# Editing a nanobody against a DUF5615 domain-containing protein

Target, a DUF5615 domain-containing protein: MELILDECIAESTRLVLKEAGFKIVNVEDILNSGIEDEKIFEYSANQKIPIITHDRGFGILYHFSKIKPPTIIILQVLSPHPEATNKLLIKFLTHFDLDKPQNYDKLIIISKTNIRIRSK

Starting binder, a nanobody (VHH): EVKLVESGGGLVQPGGSLRLSCAASGSIENFIIMGWYRQTPGKQRDLVADILSSGYTIYGDSVKGRFTISRDNTKNTVYLQMNSLKPEDTAVYYCYGLDTNIRDYWGQGTQVTVSS

The site on the target spans a helical stretch carrying K87, L88, K91 and H95, a strand running from N114 to I117, and loop residues including K100 and T113. The nanobody meets it with all three CDR loops and part of its framework. Residues are numbered sequentially along each chain, not by an antibody scheme.

All structures and binding outcomes here are computed predictions, and none comes from an experiment. Each mutant is compared with the parent, the best design so far, which at first is the starting binder. Edits always refer to binder residues.

## I33V/I102L

True or false: I33V/I102L would boost the binder's predicted affinity.

Prediction: False; it drops sharply.

In the parent, CDR1's I33 rests against target H95, and CDR3's I102 against target K87 and L88. Both edits keep hydrophobic character, yet the mutant cannot be placed reliably. Side-chain shape may matter, but either edit could be responsible.

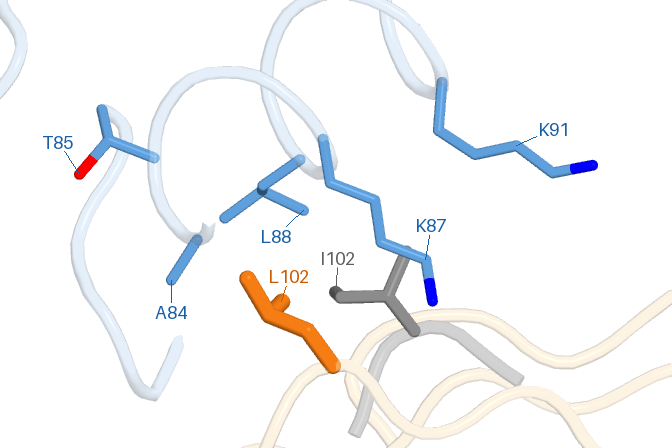
I102L near target K87, L88 and K91, with the old side chain gray, the new one orange and target residues blue. These views use one predicted model apiece and draw its polar contacts as dashes; the text goes by what most predictions agree on, which may be fewer bonds.

## I32D

Is I32D a stronger or weaker binder than the parent?

Prediction: Much weaker.

I32 in CDR1 nestles among target L88, T113 and I115. With aspartate, no dependable complex emerges. Burying a charge against this largely nonpolar patch is probably costly.

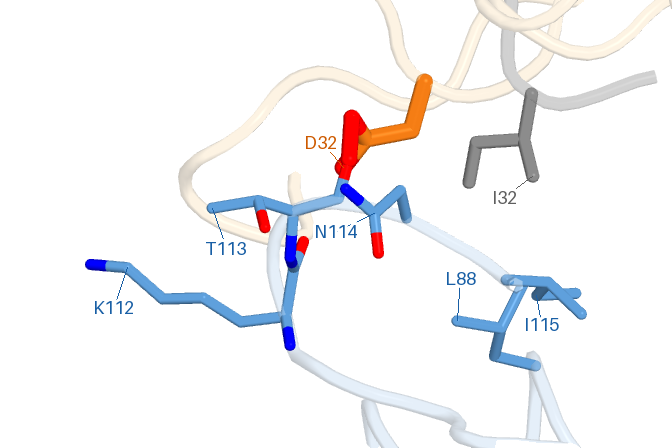
I32D with target L88, T113 and I115.

## I33L/D50E

What is the expected binding outcome of I33L/D50E?

Prediction: Probably greatly diminished binding.

I33 and CDR2's D50 both touch target H95, and D50 hydrogen-bonds to it. The mutant's binding position is uncertain. A longer acid or a differently branched neighbour could spoil the fit around the histidine.

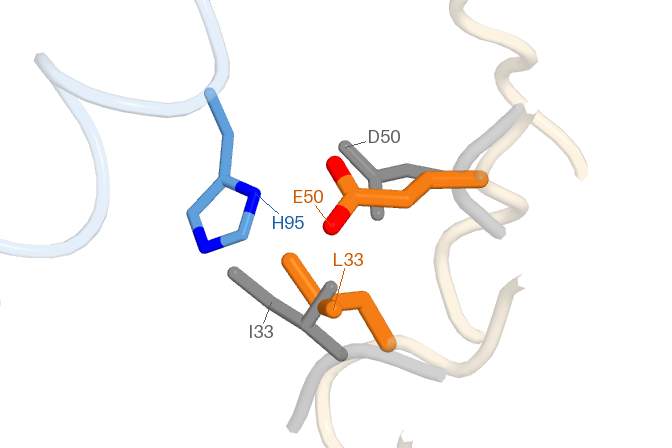
I33L/D50E with target H95.

## Y96P/T100N

Does Y96P/T100N reduce the binder's affinity for the target?

Prediction: Yes, it seems to fall steeply.

In CDR3, Y96 lies against target H95 and T100 against target T113. The mutant has no trustworthy placement. Proline removes an aromatic ring and may distort the base of the loop, though its effect cannot be separated from that of T100N.

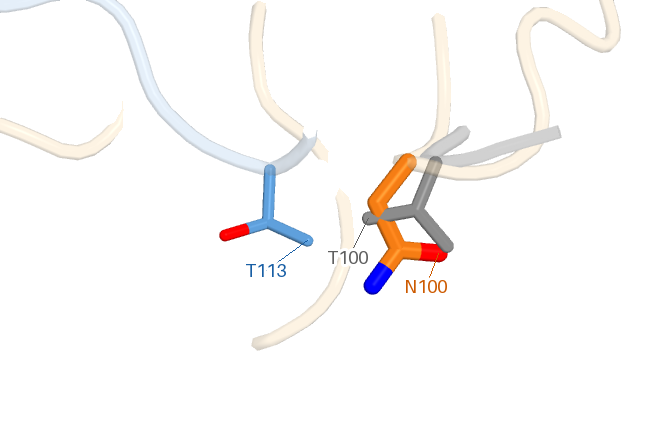
T100N with target T113.

## L98D

True or false: L98D would raise the binder's predicted affinity.

Prediction: False; it goes far down.

CDR3's L98 leans on target K91. An acid might seem a natural partner for lysine, but the mutant settles into no convincing pose. Lysine also has a long hydrocarbon stem, which leucine is probably better suited to cover.

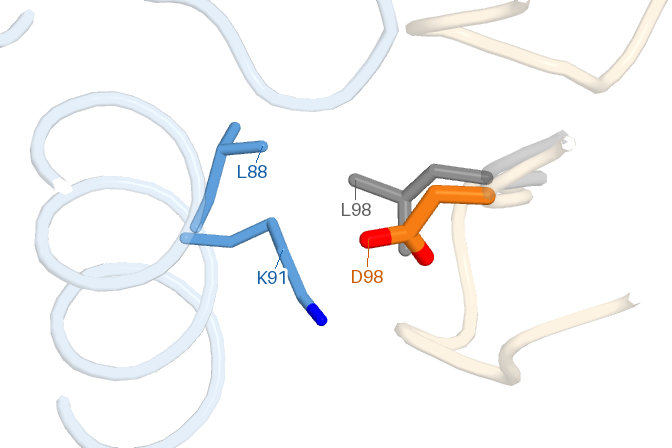
L98D with target L88 and K91.

## I32F

Does I32F bind more strongly or more weakly than the parent?

Prediction: Neither, about on par with it.

Phenylalanine keeps isoleucine's contacts with target L88, T113 and I115 and also reaches K112 and N114. Binder S54 engages the target strand, while binder T100 leaves target T113. The patch appears to accept a larger hydrophobe without rewarding it, and the parent stays.

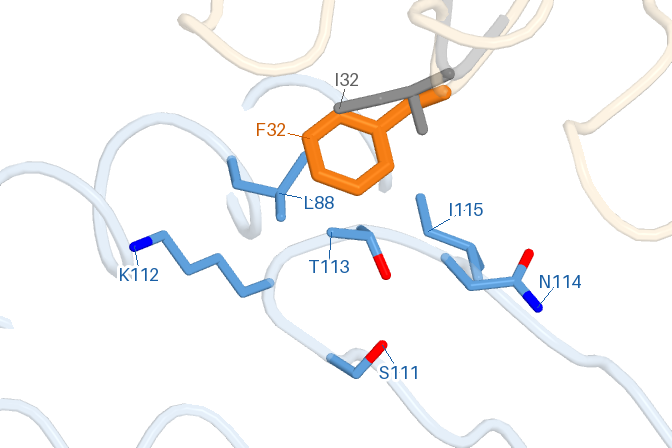
I32F with target L88 and K112 through I115.

## I58E

What binding outcome is expected for I58E?

Prediction: Probably a large loss of binding.

I58 in CDR2 only grazes target H95 and F96, yet glutamate leaves the complex poorly defined. Such light contact does not explain the loss, although a charge may be unwelcome beside these rings.

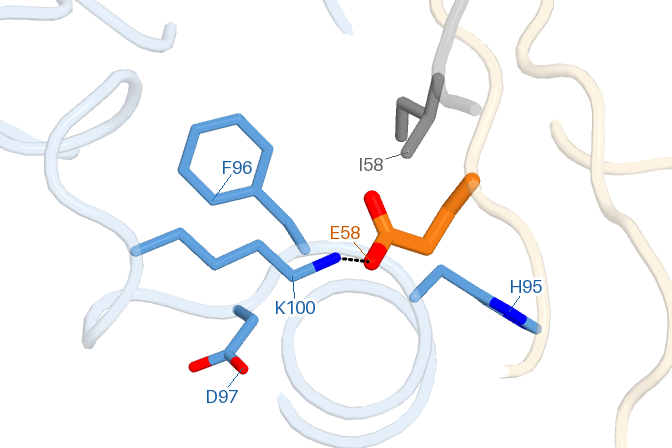
I58E with target H95, F96, D97 and K100.

## Y96F

Does Y96F lower the binder's affinity?

Prediction: Yes, it seems to decrease.

Phenylalanine sits against target H95 as tyrosine does. Binder I58 moves onto H95, while binder L98 loses target K91. The missing hydroxyl may help position CDR3, but the contacts give no definite cause.

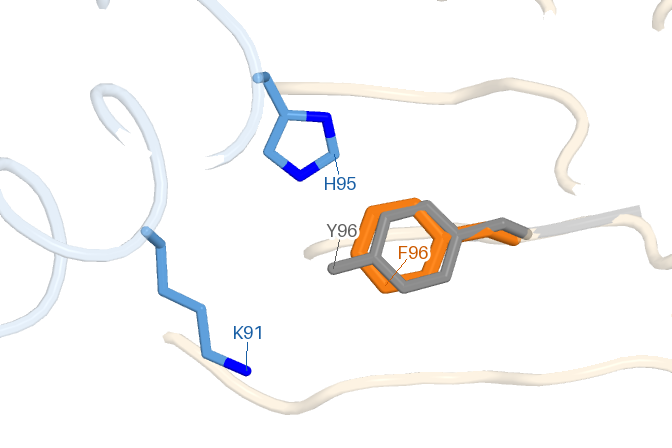
Y96F with target K91 and H95.

## I102V

True or false: I102V would boost the binder's predicted affinity.

Prediction: True, it goes up.

Valine keeps isoleucine's contacts with target K87 and L88 and adds K91. The shorter branched side chain may let CDR3 sit more snugly against the helix. I102V is carried forward in the new parent.

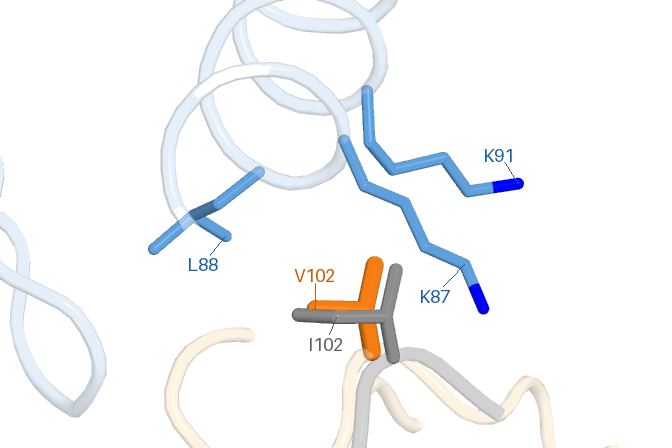
I102V with target K87, L88 and K91.

## T100N/N101W

Is T100N/N101W a stronger or weaker binder than the parent?

Prediction: Far weaker.

Binder position 100 gives up target T113 and merely brushes K112. Next to it in CDR3, N101 skims target K87, whereas tryptophan finds no lasting contact. The added bulk seems to gain nothing, but the loss cannot be assigned to either edit.

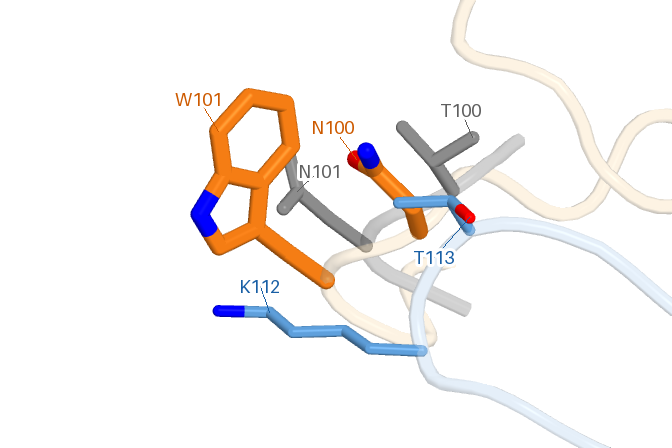
T100N/N101W with target K112 and T113.

## T100D

What is the expected binding outcome of T100D?

Prediction: Probably unchanged binding.

Aspartate touches target T113 just as threonine does. This position appears to tolerate a small charged side chain, perhaps because it stays partly exposed to water. The parent keeps T100.

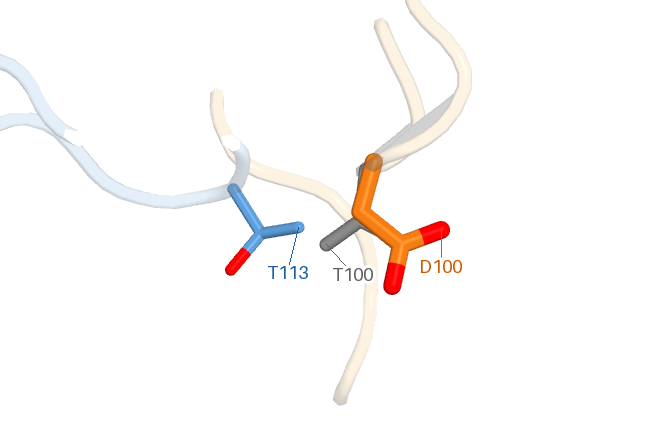
T100D with target T113.

## I32L

Does I32L reduce the binder's affinity for the target?

Prediction: No, it seems to increase.

Leucine retains target L88, T113 and I115 and adds N114. Binder I33 reaches target I115, and CDR2's S53 and S54 gain hydrogen bonds to the strand, although binder T100 loses target T113.

Phenylalanine also broadens the contact without a predicted gain, so leucine's advantage probably lies in its shape. I32L joins I102V in the parent.

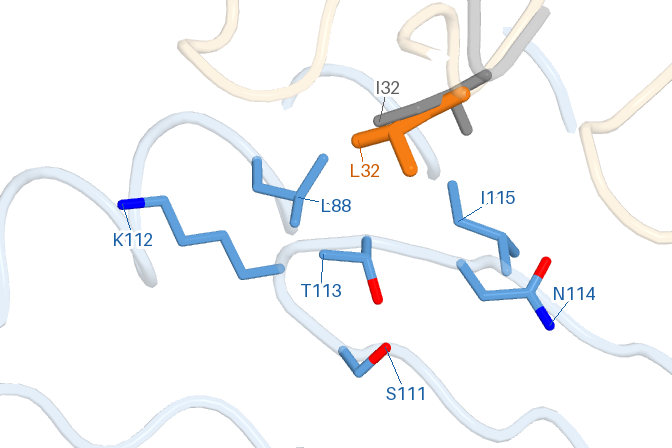
I32L with target L88 and K112 through I115.

## L52I/S54D

True or false: L52I/S54D would raise the binder's predicted affinity.

Prediction: True, it rises.

In CDR2, isoleucine 52 keeps target I115 but loses leucine's contact with I117. S54 hydrogen-bonds to target N114 and the I115 backbone and touches R116. D54 instead lies against I115 and R116 and hydrogen-bonds to the I117 backbone. Binder T100 regains target T113, while binder I33 loses target I115.

An acid may suit the neighbourhood of R116, though no salt bridge appears and neither edit can claim the gain alone. Both enter the parent.

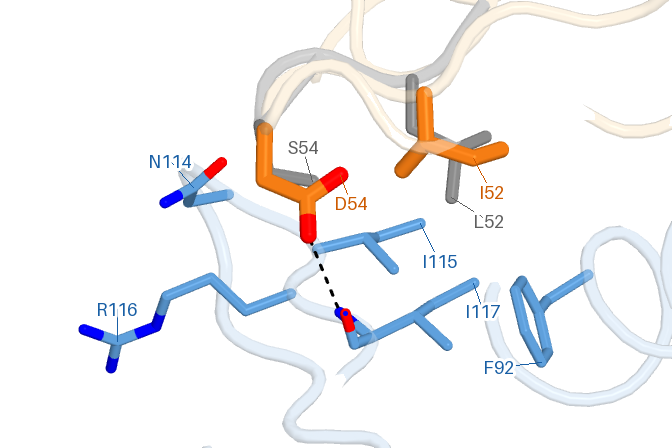
L52I/S54D with target F92 and N114 through I117.

## D50N/D54L

Does D50N/D54L bind more strongly or more weakly than the parent?

Prediction: More weakly.

N50 lacks aspartate's hydrogen bond to target H95 and hardly reaches it. L54 loses target I115 and the I117 backbone bond, retaining only a glancing contact with R116. New contacts with target F96 and Q102 apparently fail to compensate. Either acid, or both, could matter.

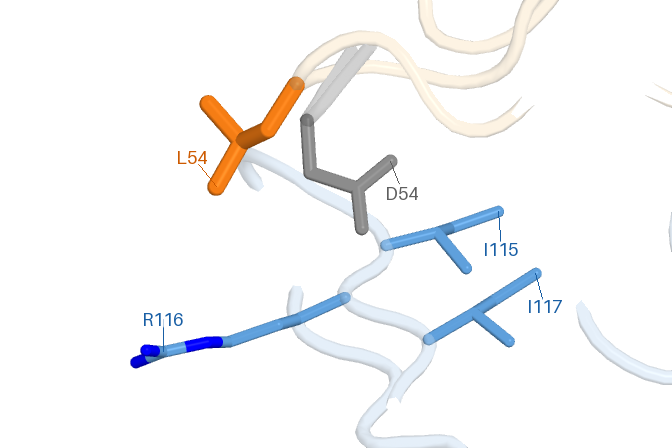
D54L with target I115, R116 and I117.

## D104R

What binding outcome is expected for D104R?

Prediction: Probably much poorer binding.

CDR3's D104 forms a salt bridge with target K91. Arginine puts a positive charge beside that lysine, so attraction most likely turns into repulsion.

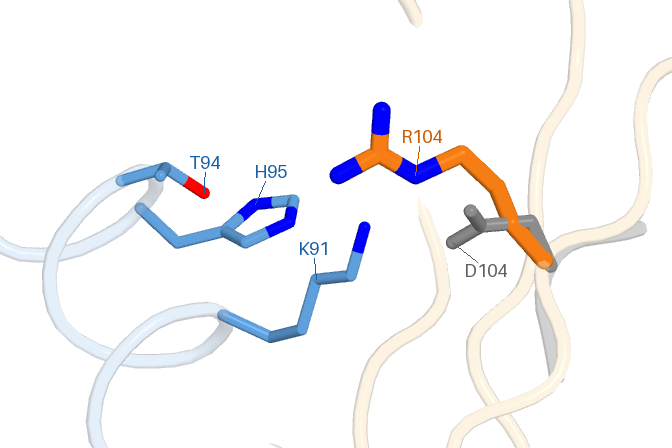
D104R with target K91, T94 and H95.

## L32T/D50Y

Does L32T/D50Y lower the binder's affinity?

Prediction: Yes, it seems to drop a long way.

Threonine offers less nonpolar surface than leucine to target L88 and I115, while tyrosine replaces the small acid bonded to target H95. The mutant cannot be positioned with confidence, and either edit could contribute.

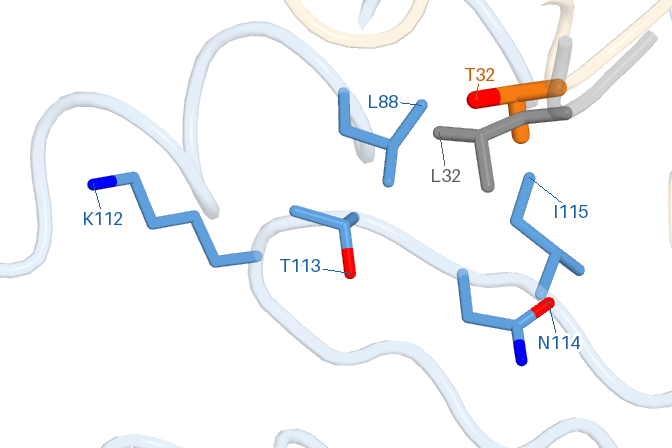
L32T with target L88 and K112 through I115.

## I52F

True or false: I52F would boost the binder's predicted affinity.

Prediction: False; it stays about level.

Isoleucine touches target I115, and phenylalanine extends to F92 and I117 as well. Binder I58 also gains target F96. There seems to be room for a ring, but broader contact brings no computed benefit. The parent keeps I52.

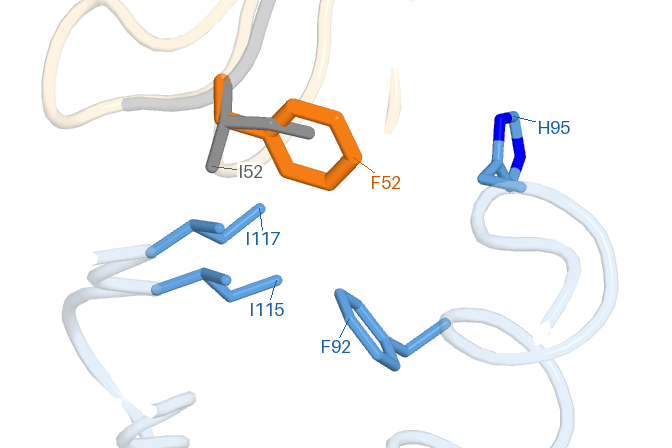
I52F with target F92, H95, I115 and I117.

## D50Y

Is D50Y a stronger or weaker binder than the parent?

Prediction: Much weaker.

Tyrosine still touches target H95 but loses aspartate's hydrogen bond, suggesting that packing alone is insufficient here. This edit could by itself account for the predicted loss in L32T/D50Y, leaving the effect of L32T unknown.

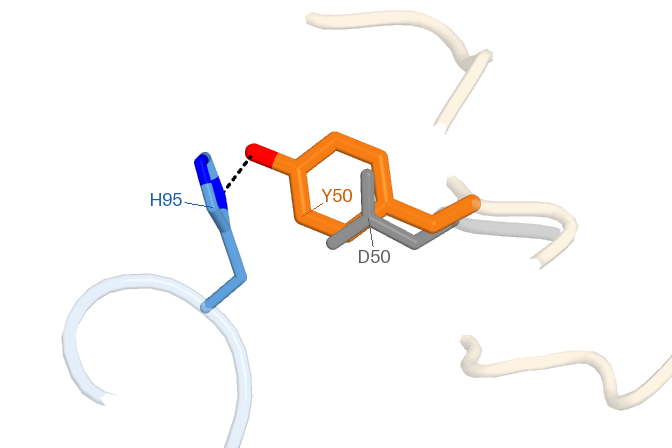
D50Y with target H95.

## The resulting design

The best design overall carries I32L/L52I/S54D/I102V: EVKLVESGGGLVQPGGSLRLSCAASGSIENFLIMGWYRQTPGKQRDLVADIISDGYTIYGDSVKGRFTISRDNTKNTVYLQMNSLKPEDTAVYYCYGLDTNVRDYWGQGTQVTVSS

It is predicted to bind far better than the starting binder, and its interface is modelled with confidence.

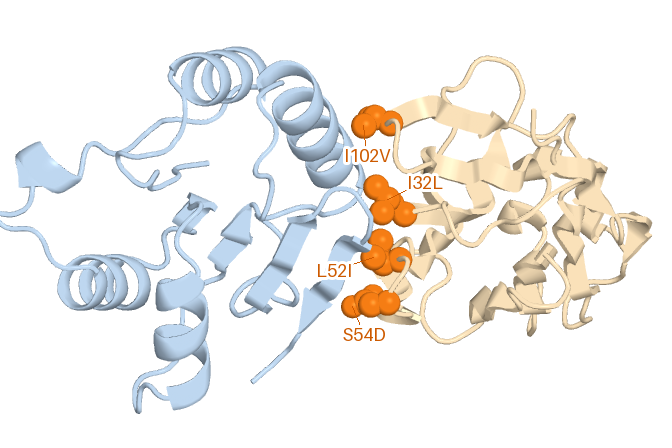
The final complex, with the target pale blue, the binder pale orange and the changed side chains as orange spheres.

## What this target wants from a binder

Around target H95, the predictions favor keeping binder I33, Y37, D50 and Y96, of which Y37, D50 and Y96 hydrogen-bond to it in the final model. Every mutant altering position 33, 50 or 96 fares worse, although only D50Y and Y96F isolate an effect.

Along the helix, they favor hydrophobic L98 and compact V102 against target K91, with acidic D104 pairing with its charge. Binder D61 makes another salt bridge, to target K100, but is untested.

Between target L88 and I115, binder position 32 is predicted to need a hydrophobe, with leucine the best of those tried. Along the strand, the favored pairing is binder I52 with D54, supported by hydrogen bonds from S53 and packing from Y56.

The predictions argue against aspartate at binder positions 32 and 98, glutamate at 58 and arginine at 104. Phenylalanine at 32 or 52 and aspartate at 100 are tolerated without gain. Overall, they favor modest adjustments of shape and well-placed polar groups over added bulk.